Interviewer: Which surface of the target does the binder cover? The target is a DRBM domain-containing protein from Polyporales, and the binder is a 64-residue minibinder.

Target sequence: MAFPAAPPGTANSFFDRTGTHRFENPDHGGRKYLPQVNEWSVGTITWVCERSGGFDHLPQWDAYPVWRGEELKQFHASGQSKQRAKEDAAKKMATSGHC

Starting binder: LSRAELRREFQRRKFGRMKRLFERRVGAGEGISYAAFLRNFRQMVEDYVDHVEEEEAERRAAAA

The two are predicted to dock like this:
Amino acid sequence: MAFPAAPPGTANSFFDRTGTHRFENPDHGGRKYLPQVNEWSVGTITWVCERSGGFDHLPQWDAYPVWRGEELKQFHASGQSKQRAKEDAAKKMATSGHC
Amino acid sequence: LSRAELRREFQRRKFGRMKRLFERRVGAGEGISYAAFLRNFRQMVEDYVDHVEEEEAERRAAAA
Repeated sequence: MAFPAAPPGTANSFFDRTGTHRFENPDHGGRKYLPQVNEWSVGTITWVCERSGGFDHLPQWDAYPVWRGEELKQFHASGQSKQRAKEDAAKKMATSGHC
Repeated sequence: LSRAELRREFQRRKFGRMKRLFERRVGAGEGISYAAFLRNFRQMVEDYVDHVEEEEAERRAAAA
């Protein structure tokens, strides 16, 4: 009845984290989520943001964060500008409970 | 301001603080490279500039 001694778990997924960071609420006069998430990340996030369709006057952009190489497509959002798509994706990440 | 001037303004205002935060995280044992920090900071710069340009475009549209 040997019990294998697994090494203590390295948190391998963003979703394994217990979030401790408190973000300001933009709806109550706080800053937008995208700048706050970028500041919280300090080198751990890149953003994928791509034009996915639409026309030049009605474009569609998609965005999601990549945290330490993990694509967090669960936080994907779309919008009519890069900033809108990234901001909405950042809101999902910021409110997930894992930052 | 031009895009280049906005980038310089943000860099001057934010880089030192963000670098100190990065150094604190590395000193606490996080495996974050300086290259990854710089890539993140460059992304923050472009997000700021895009935000300012979108706000200015909205103001001009509202004034028309």

Designer: It covers the target's helix around N38 and E39, the following loop through V42 and G43, and a neighbouring patch around Q83 and K86, using two helices and the loop between them. Every structure and outcome here is computed, and no affinity is measured.

Interviewer: The first candidate makes G31D and I32Y in the binder's loop. G31 grazes the target's R68, and I32 rests on its G43 and T44. What happens?

Designer: Predicted affinity falls sharply, and no reliable bound structure emerges. The loop may need glycine's flexibility or lack room for tyrosine, but the two effects cannot be separated.

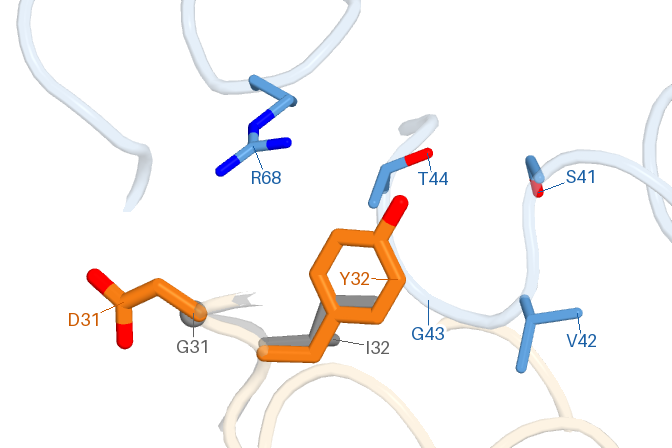
G31D and I32Y near target residues S41 to T44 and R68, with old side chains gray, new ones orange and the target blue. Dashes in these pictures mark polar contacts in a single prediction; the text follows the consensus of the predictions, so the two can differ.

Interviewer: What about K14L with N40Q? K14, in the first helix, forms a salt bridge with the target's E39 but lies near its positive R31. N40, in the second, hydrogen-bonds to the target's S41 and G43 backbone.

Designer: Predicted affinity holds about level, so the starting design stays. L14 finds no lasting partner, while Q40 keeps those bonds and also reaches the target's N38 backbone, V42 and I45. A loss and a gain may be cancelling.

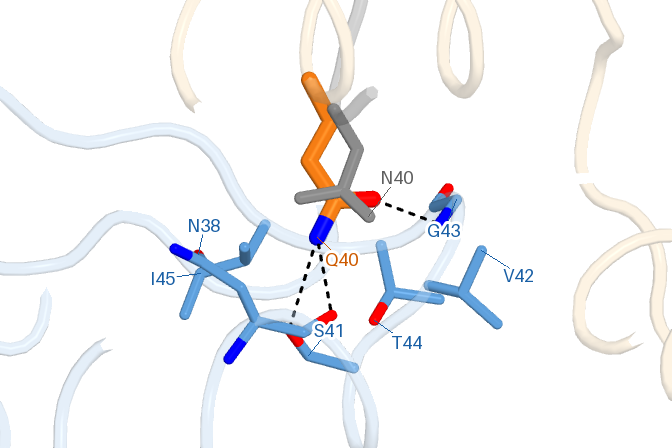
N40Q beside target residues N38 and S41 to I45.

Interviewer: And N40Q alone, replacing that same asparagine beside the target's S41 and G43?

Designer: Predicted affinity rises, making this the best design so far. Q40 bonds to the target's backbone at N38 and G43 and lies against V42 and I45, so its extra methylene probably gives useful reach. The comparison suggests K14L carries a cost, although K14's salt bridge is absent from this model too.

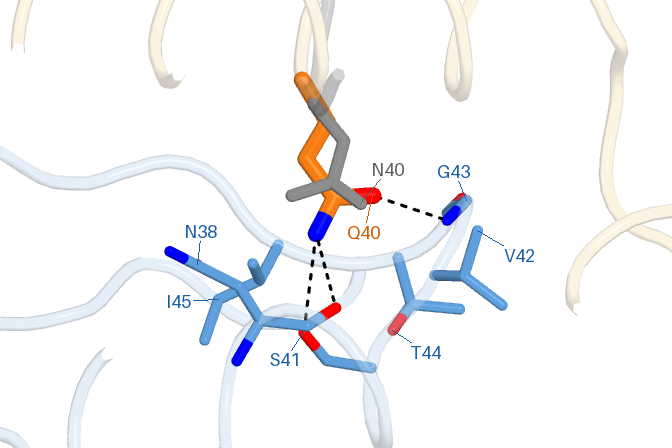
N40Q with target residues N38, S41, V42, G43 and I45.

Interviewer: Building on that, take F22I and I32H. Both original residues now only brush the target around V42 and G43.

Designer: There is a steep fall in predicted affinity. I22 meets the target's V42 and H32 its T44, so the contacts offer little explanation. Either edit might disturb the binder's own hydrophobic packing.

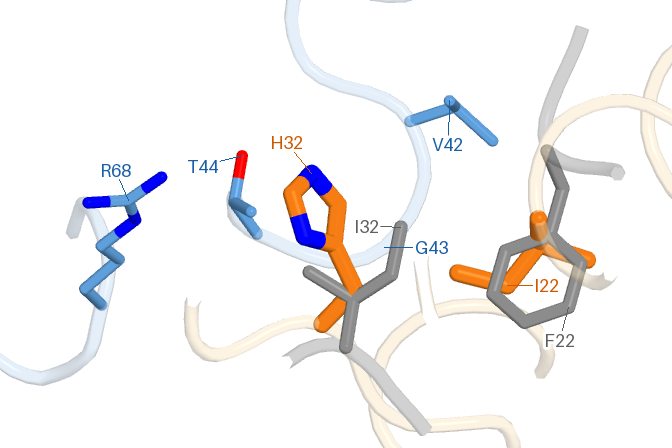
F22I and I32H near target residues V42, G43, T44 and R68.

Interviewer: L21 in the first helix leans on the target's E39. How does L21Y fare?

Designer: Predicted affinity falls a long way. Y21 sits against the target's V42, and the binder's R25 loses its contact there. The larger ring may crowd this spot.

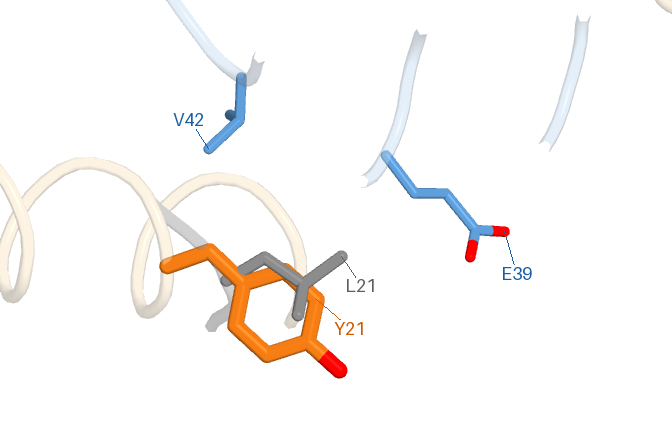
L21Y beside target residues E39 and V42.

Interviewer: And L21A, shrinking that leucine next to the target's E39?

Designer: Predicted affinity is essentially unchanged, and leucine stays. A21 touches the target's V42. This position seems to tolerate a smaller side chain much more readily than a bulkier one.

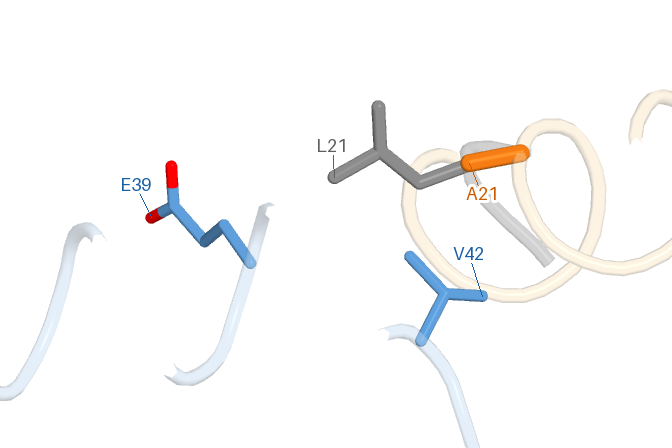
L21A with target residues E39 and V42.

Interviewer: Next come L1Q and M18Q. L1, at the binder's tip, has no lasting target contact. M18, in the first helix, lies against the target's E39 and V42.

Designer: Predicted affinity rises, and both edits enter the best design so far. Q1 remains out of contact, while Q18 hydrogen-bonds to the target's E39 backbone, which an amide does far more readily than methionine. K14 regains its salt bridge, and R25 adds a bond to the target's S41 backbone. These are plausible reasons, though neither edit is isolated.

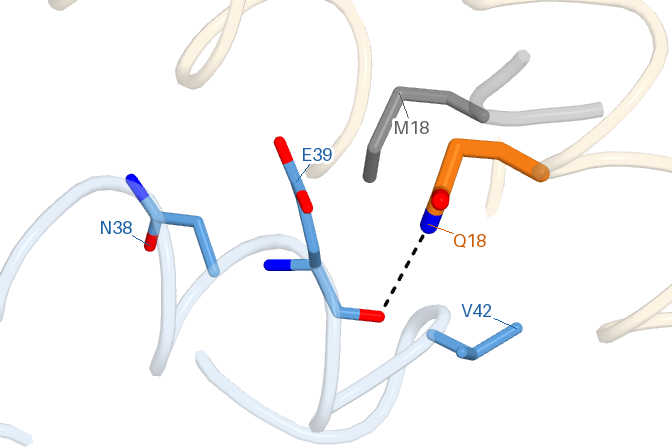
M18Q near target residues N38, E39 and V42.

Interviewer: R25, in the first helix, now bonds to the target's backbone at W40 and S41 and touches V42. What does R25L do?

Designer: It brings a fall in predicted affinity. Leucine keeps the V42 contact but cannot donate side-chain hydrogen bonds. Arginine probably suits the carbonyls exposed where the target's helix ends.

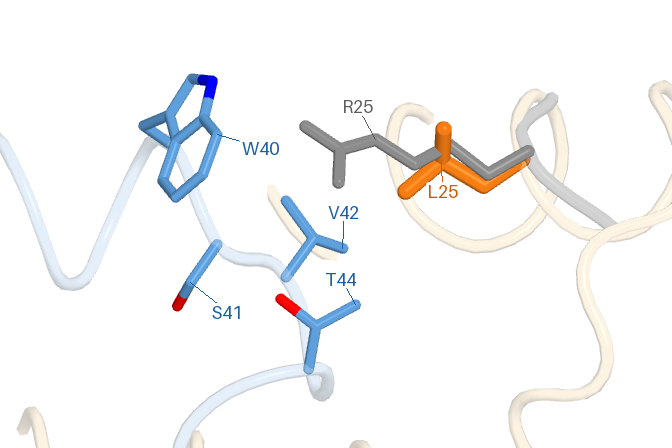
R25L beside target residues W40, S41, V42 and T44.

Interviewer: What of F22W, where the phenylalanine just skims the target's V42?

Designer: Predicted affinity falls heavily, with no dependable binding arrangement. Since F22 touches so little of the target, its shape may matter mainly for supporting the binder's fold.

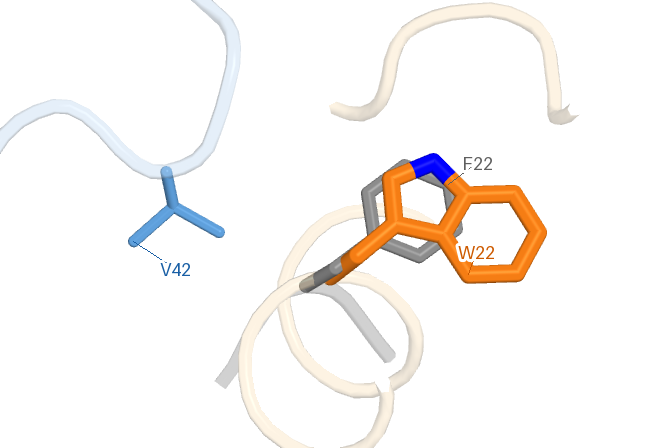
F22W next to the target's V42.

Interviewer: Suppose K14F accompanies F22W, replacing the lysine paired with the target's E39 as well as the ring near V42.

Designer: Again predicted affinity falls far, and the binder has no clear placement. F22W does that alone, so we learn little about K14F.

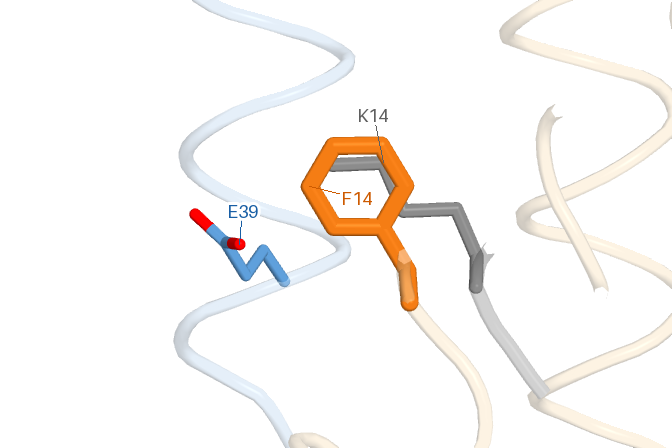
K14F next to the target's E39.

Interviewer: K14E reverses the charge of that lysine, which sits near both E39 and R31 on the target. What follows?

Designer: A large fall in predicted affinity, without a trustworthy complex. Repulsion from E39 probably outweighs any attraction to R31.

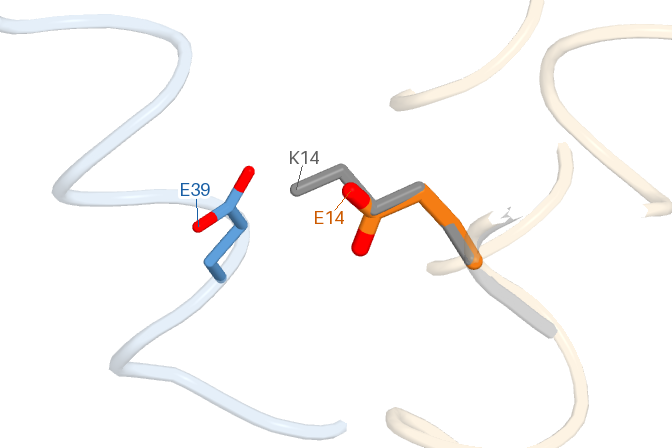
K14E laid onto the earlier design's pose, beside the target's E39.

Interviewer: Consider Q18E with E54D. Q18 bonds to the target's E39 backbone, while E54, in the second helix, bonds to its S81 and touches Q83.

Designer: Predicted affinity falls steeply, and the model settles on no convincing position. E18 would lose a hydrogen-bond donor and put negative charge beside E39, while D54 might be too short. Either could be responsible.

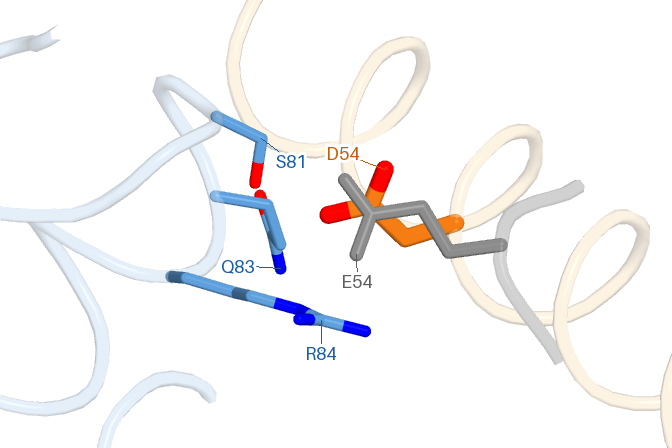
E54D near target residues S81, Q83 and R84.

Interviewer: How about I32V and Q40V? I32 rests on the target's G43 and T44, and Q40 bonds to its N38, S41 and G43.

Designer: The fall in predicted affinity is large. Both valines touch only G43, and Q18 loses its backbone bond too. Losing Q40's hydrogen bonds is a likely cause, though I32V may contribute.

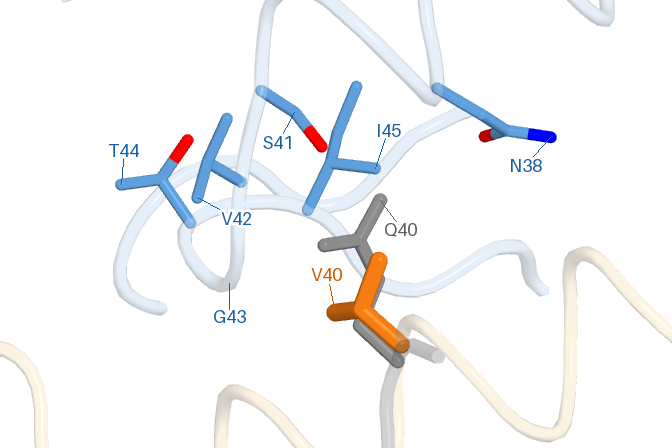
Q40V with target residues N38 and S41 to I45.

Interviewer: D50, in the second helix, lies against the target's Q83. What happens with D50N?

Designer: Predicted affinity falls sharply, leaving no credible bound structure. That contact hardly explains it. The negative charge may matter near the target's K82, which D50 pairs with in an earlier model.

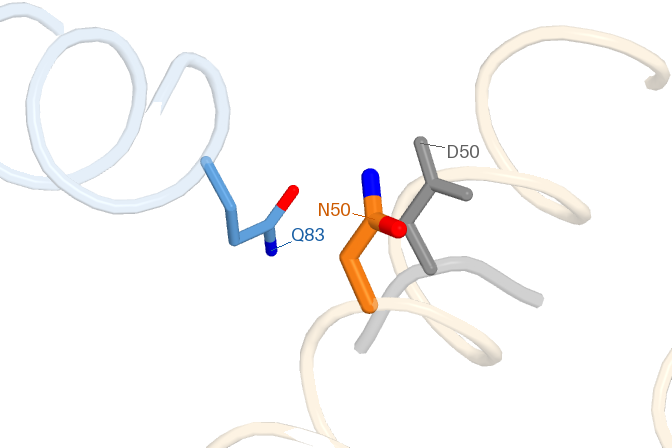
D50N beside the target's Q83.

Interviewer: Then R25F with A36G? R25 holds the target's W40 and S41 backbone, and A36, in the second helix, grazes its G43.

Designer: Predicted affinity falls greatly, and the binder's placement is uncertain. Phenylalanine, like leucine, cannot make arginine's bonds, and glycine may loosen the helix. Their shares are unknown.

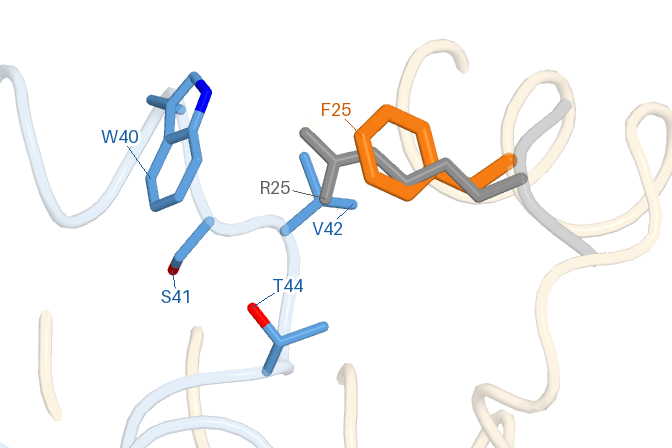
R25F near target residues W40, S41, V42 and T44.

Interviewer: M44, in the second helix, covers the target's N38 and E39. What does M44G give?

Designer: Predicted affinity falls. G44 scarcely reaches N38, so lost packing is the likely reason, perhaps along with a less stable helix.

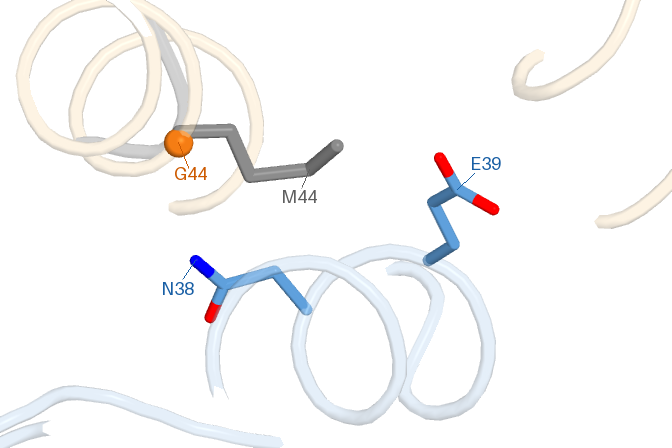
M44G beside target residues N38 and E39.

Interviewer: And Q40P, at the glutamine bonded to the target's N38, S41 and G43?

Designer: Predicted affinity falls drastically, with no reliable complex. Proline cannot supply those hydrogen bonds and probably distorts the second helix.

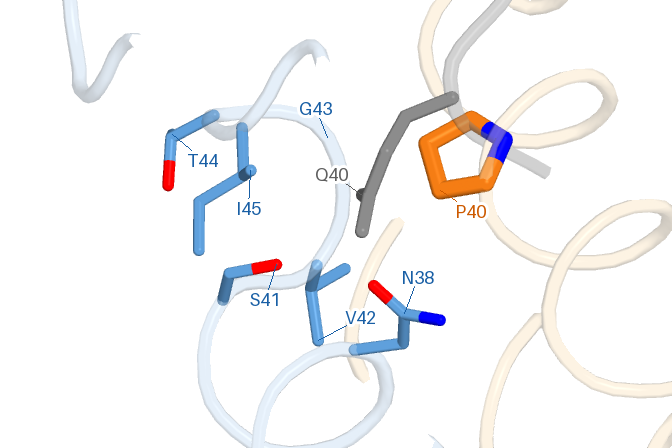
Q40P among target residues N38 and S41 to I45.

Interviewer: Take F22V with M44F. F22 lightly touches the target's V42, and M44 sits over its N38 and E39.

Designer: Here predicted affinity falls by a wide margin. V22 meets V42 and F44 keeps methionine's partners, so the contacts do not account for it. Every candidate replacing F22 fares poorly, but M44F could also contribute.

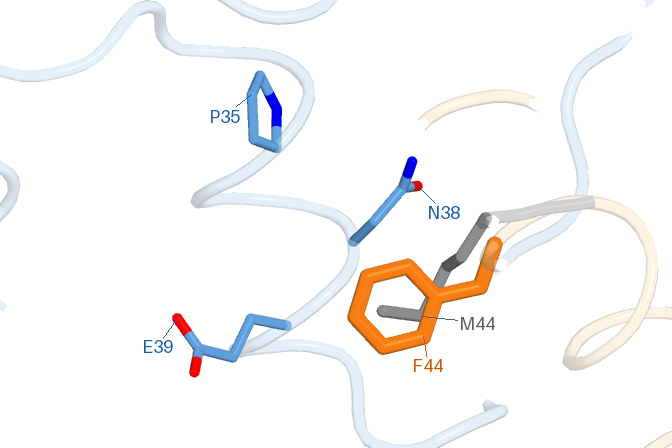
M44F near target residues P35, N38 and E39.

Interviewer: What about R17K with H51G? R17, in the first helix, now has no stable target contact, and H51, in the second, brushes the target's K32 and Q83.

Designer: Predicted affinity rises, and both edits are kept. K17 still has no steady partner, and G51 only grazes Q83. However, the binder's E55 gains a salt bridge with the target's K32, and its D47 a backbone hydrogen bond with Q83. Removing histidine may let the helix settle closer, though neither edit appears alone.

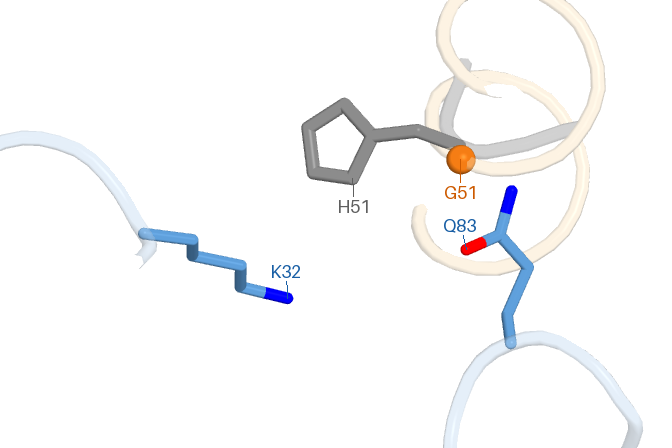
H51G near target residues K32 and Q83.

Interviewer: Which design is best overall?

Designer: That last one, carrying L1Q, R17K, M18Q, N40Q and H51G. Its predicted affinity is far above the starting design's, and its interface is modelled with confidence.

Final binder: QSRAELRREFQRRKFGKQKRLFERRVGAGEGISYAAFLRQFRQMVEDYVDGVEEEEAERRAAAA

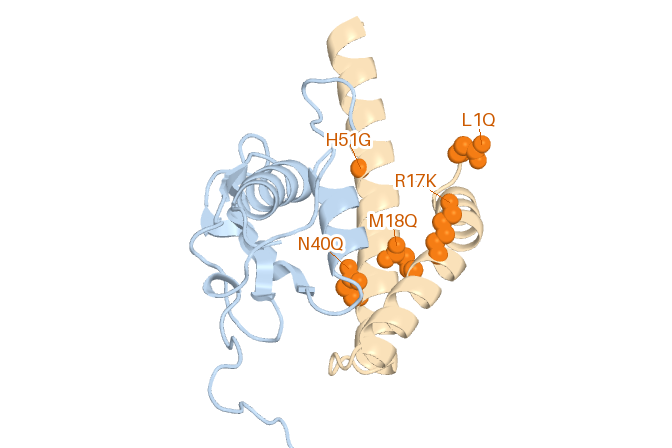
The whole final complex, with the target pale blue, the binder pale orange and side chains that differ from the start as orange spheres.

Interviewer: So what does this target want from a binder?

Designer: The predictions favor long hydrogen-bond donors facing the target's backbone from N38 to G43: the binder's Q40 and R25, and probably Q18. Around them, they favor nonpolar packing, with L21 and F37 on the target's V42, I32 on its G43 and T44, and M44 on its N38 and E39.

Complementary charges complete the modelled interface. The binder's K14 pairs with the target's E39, E30 with R68, D47 with K86 and E55 with K32, though only the first pairing is probed by edits. Near the target's Q83, the favored design keeps acidic D50 and E54, with glycine at binder position 51.

In the binder, the predictions argue against negative charge at 14, a bulky ring at 21, nonpolar replacements at 25 or 40, glycine at 44 and neutralizing D50. They also favor leaving F22 in place, however little of the target it touches.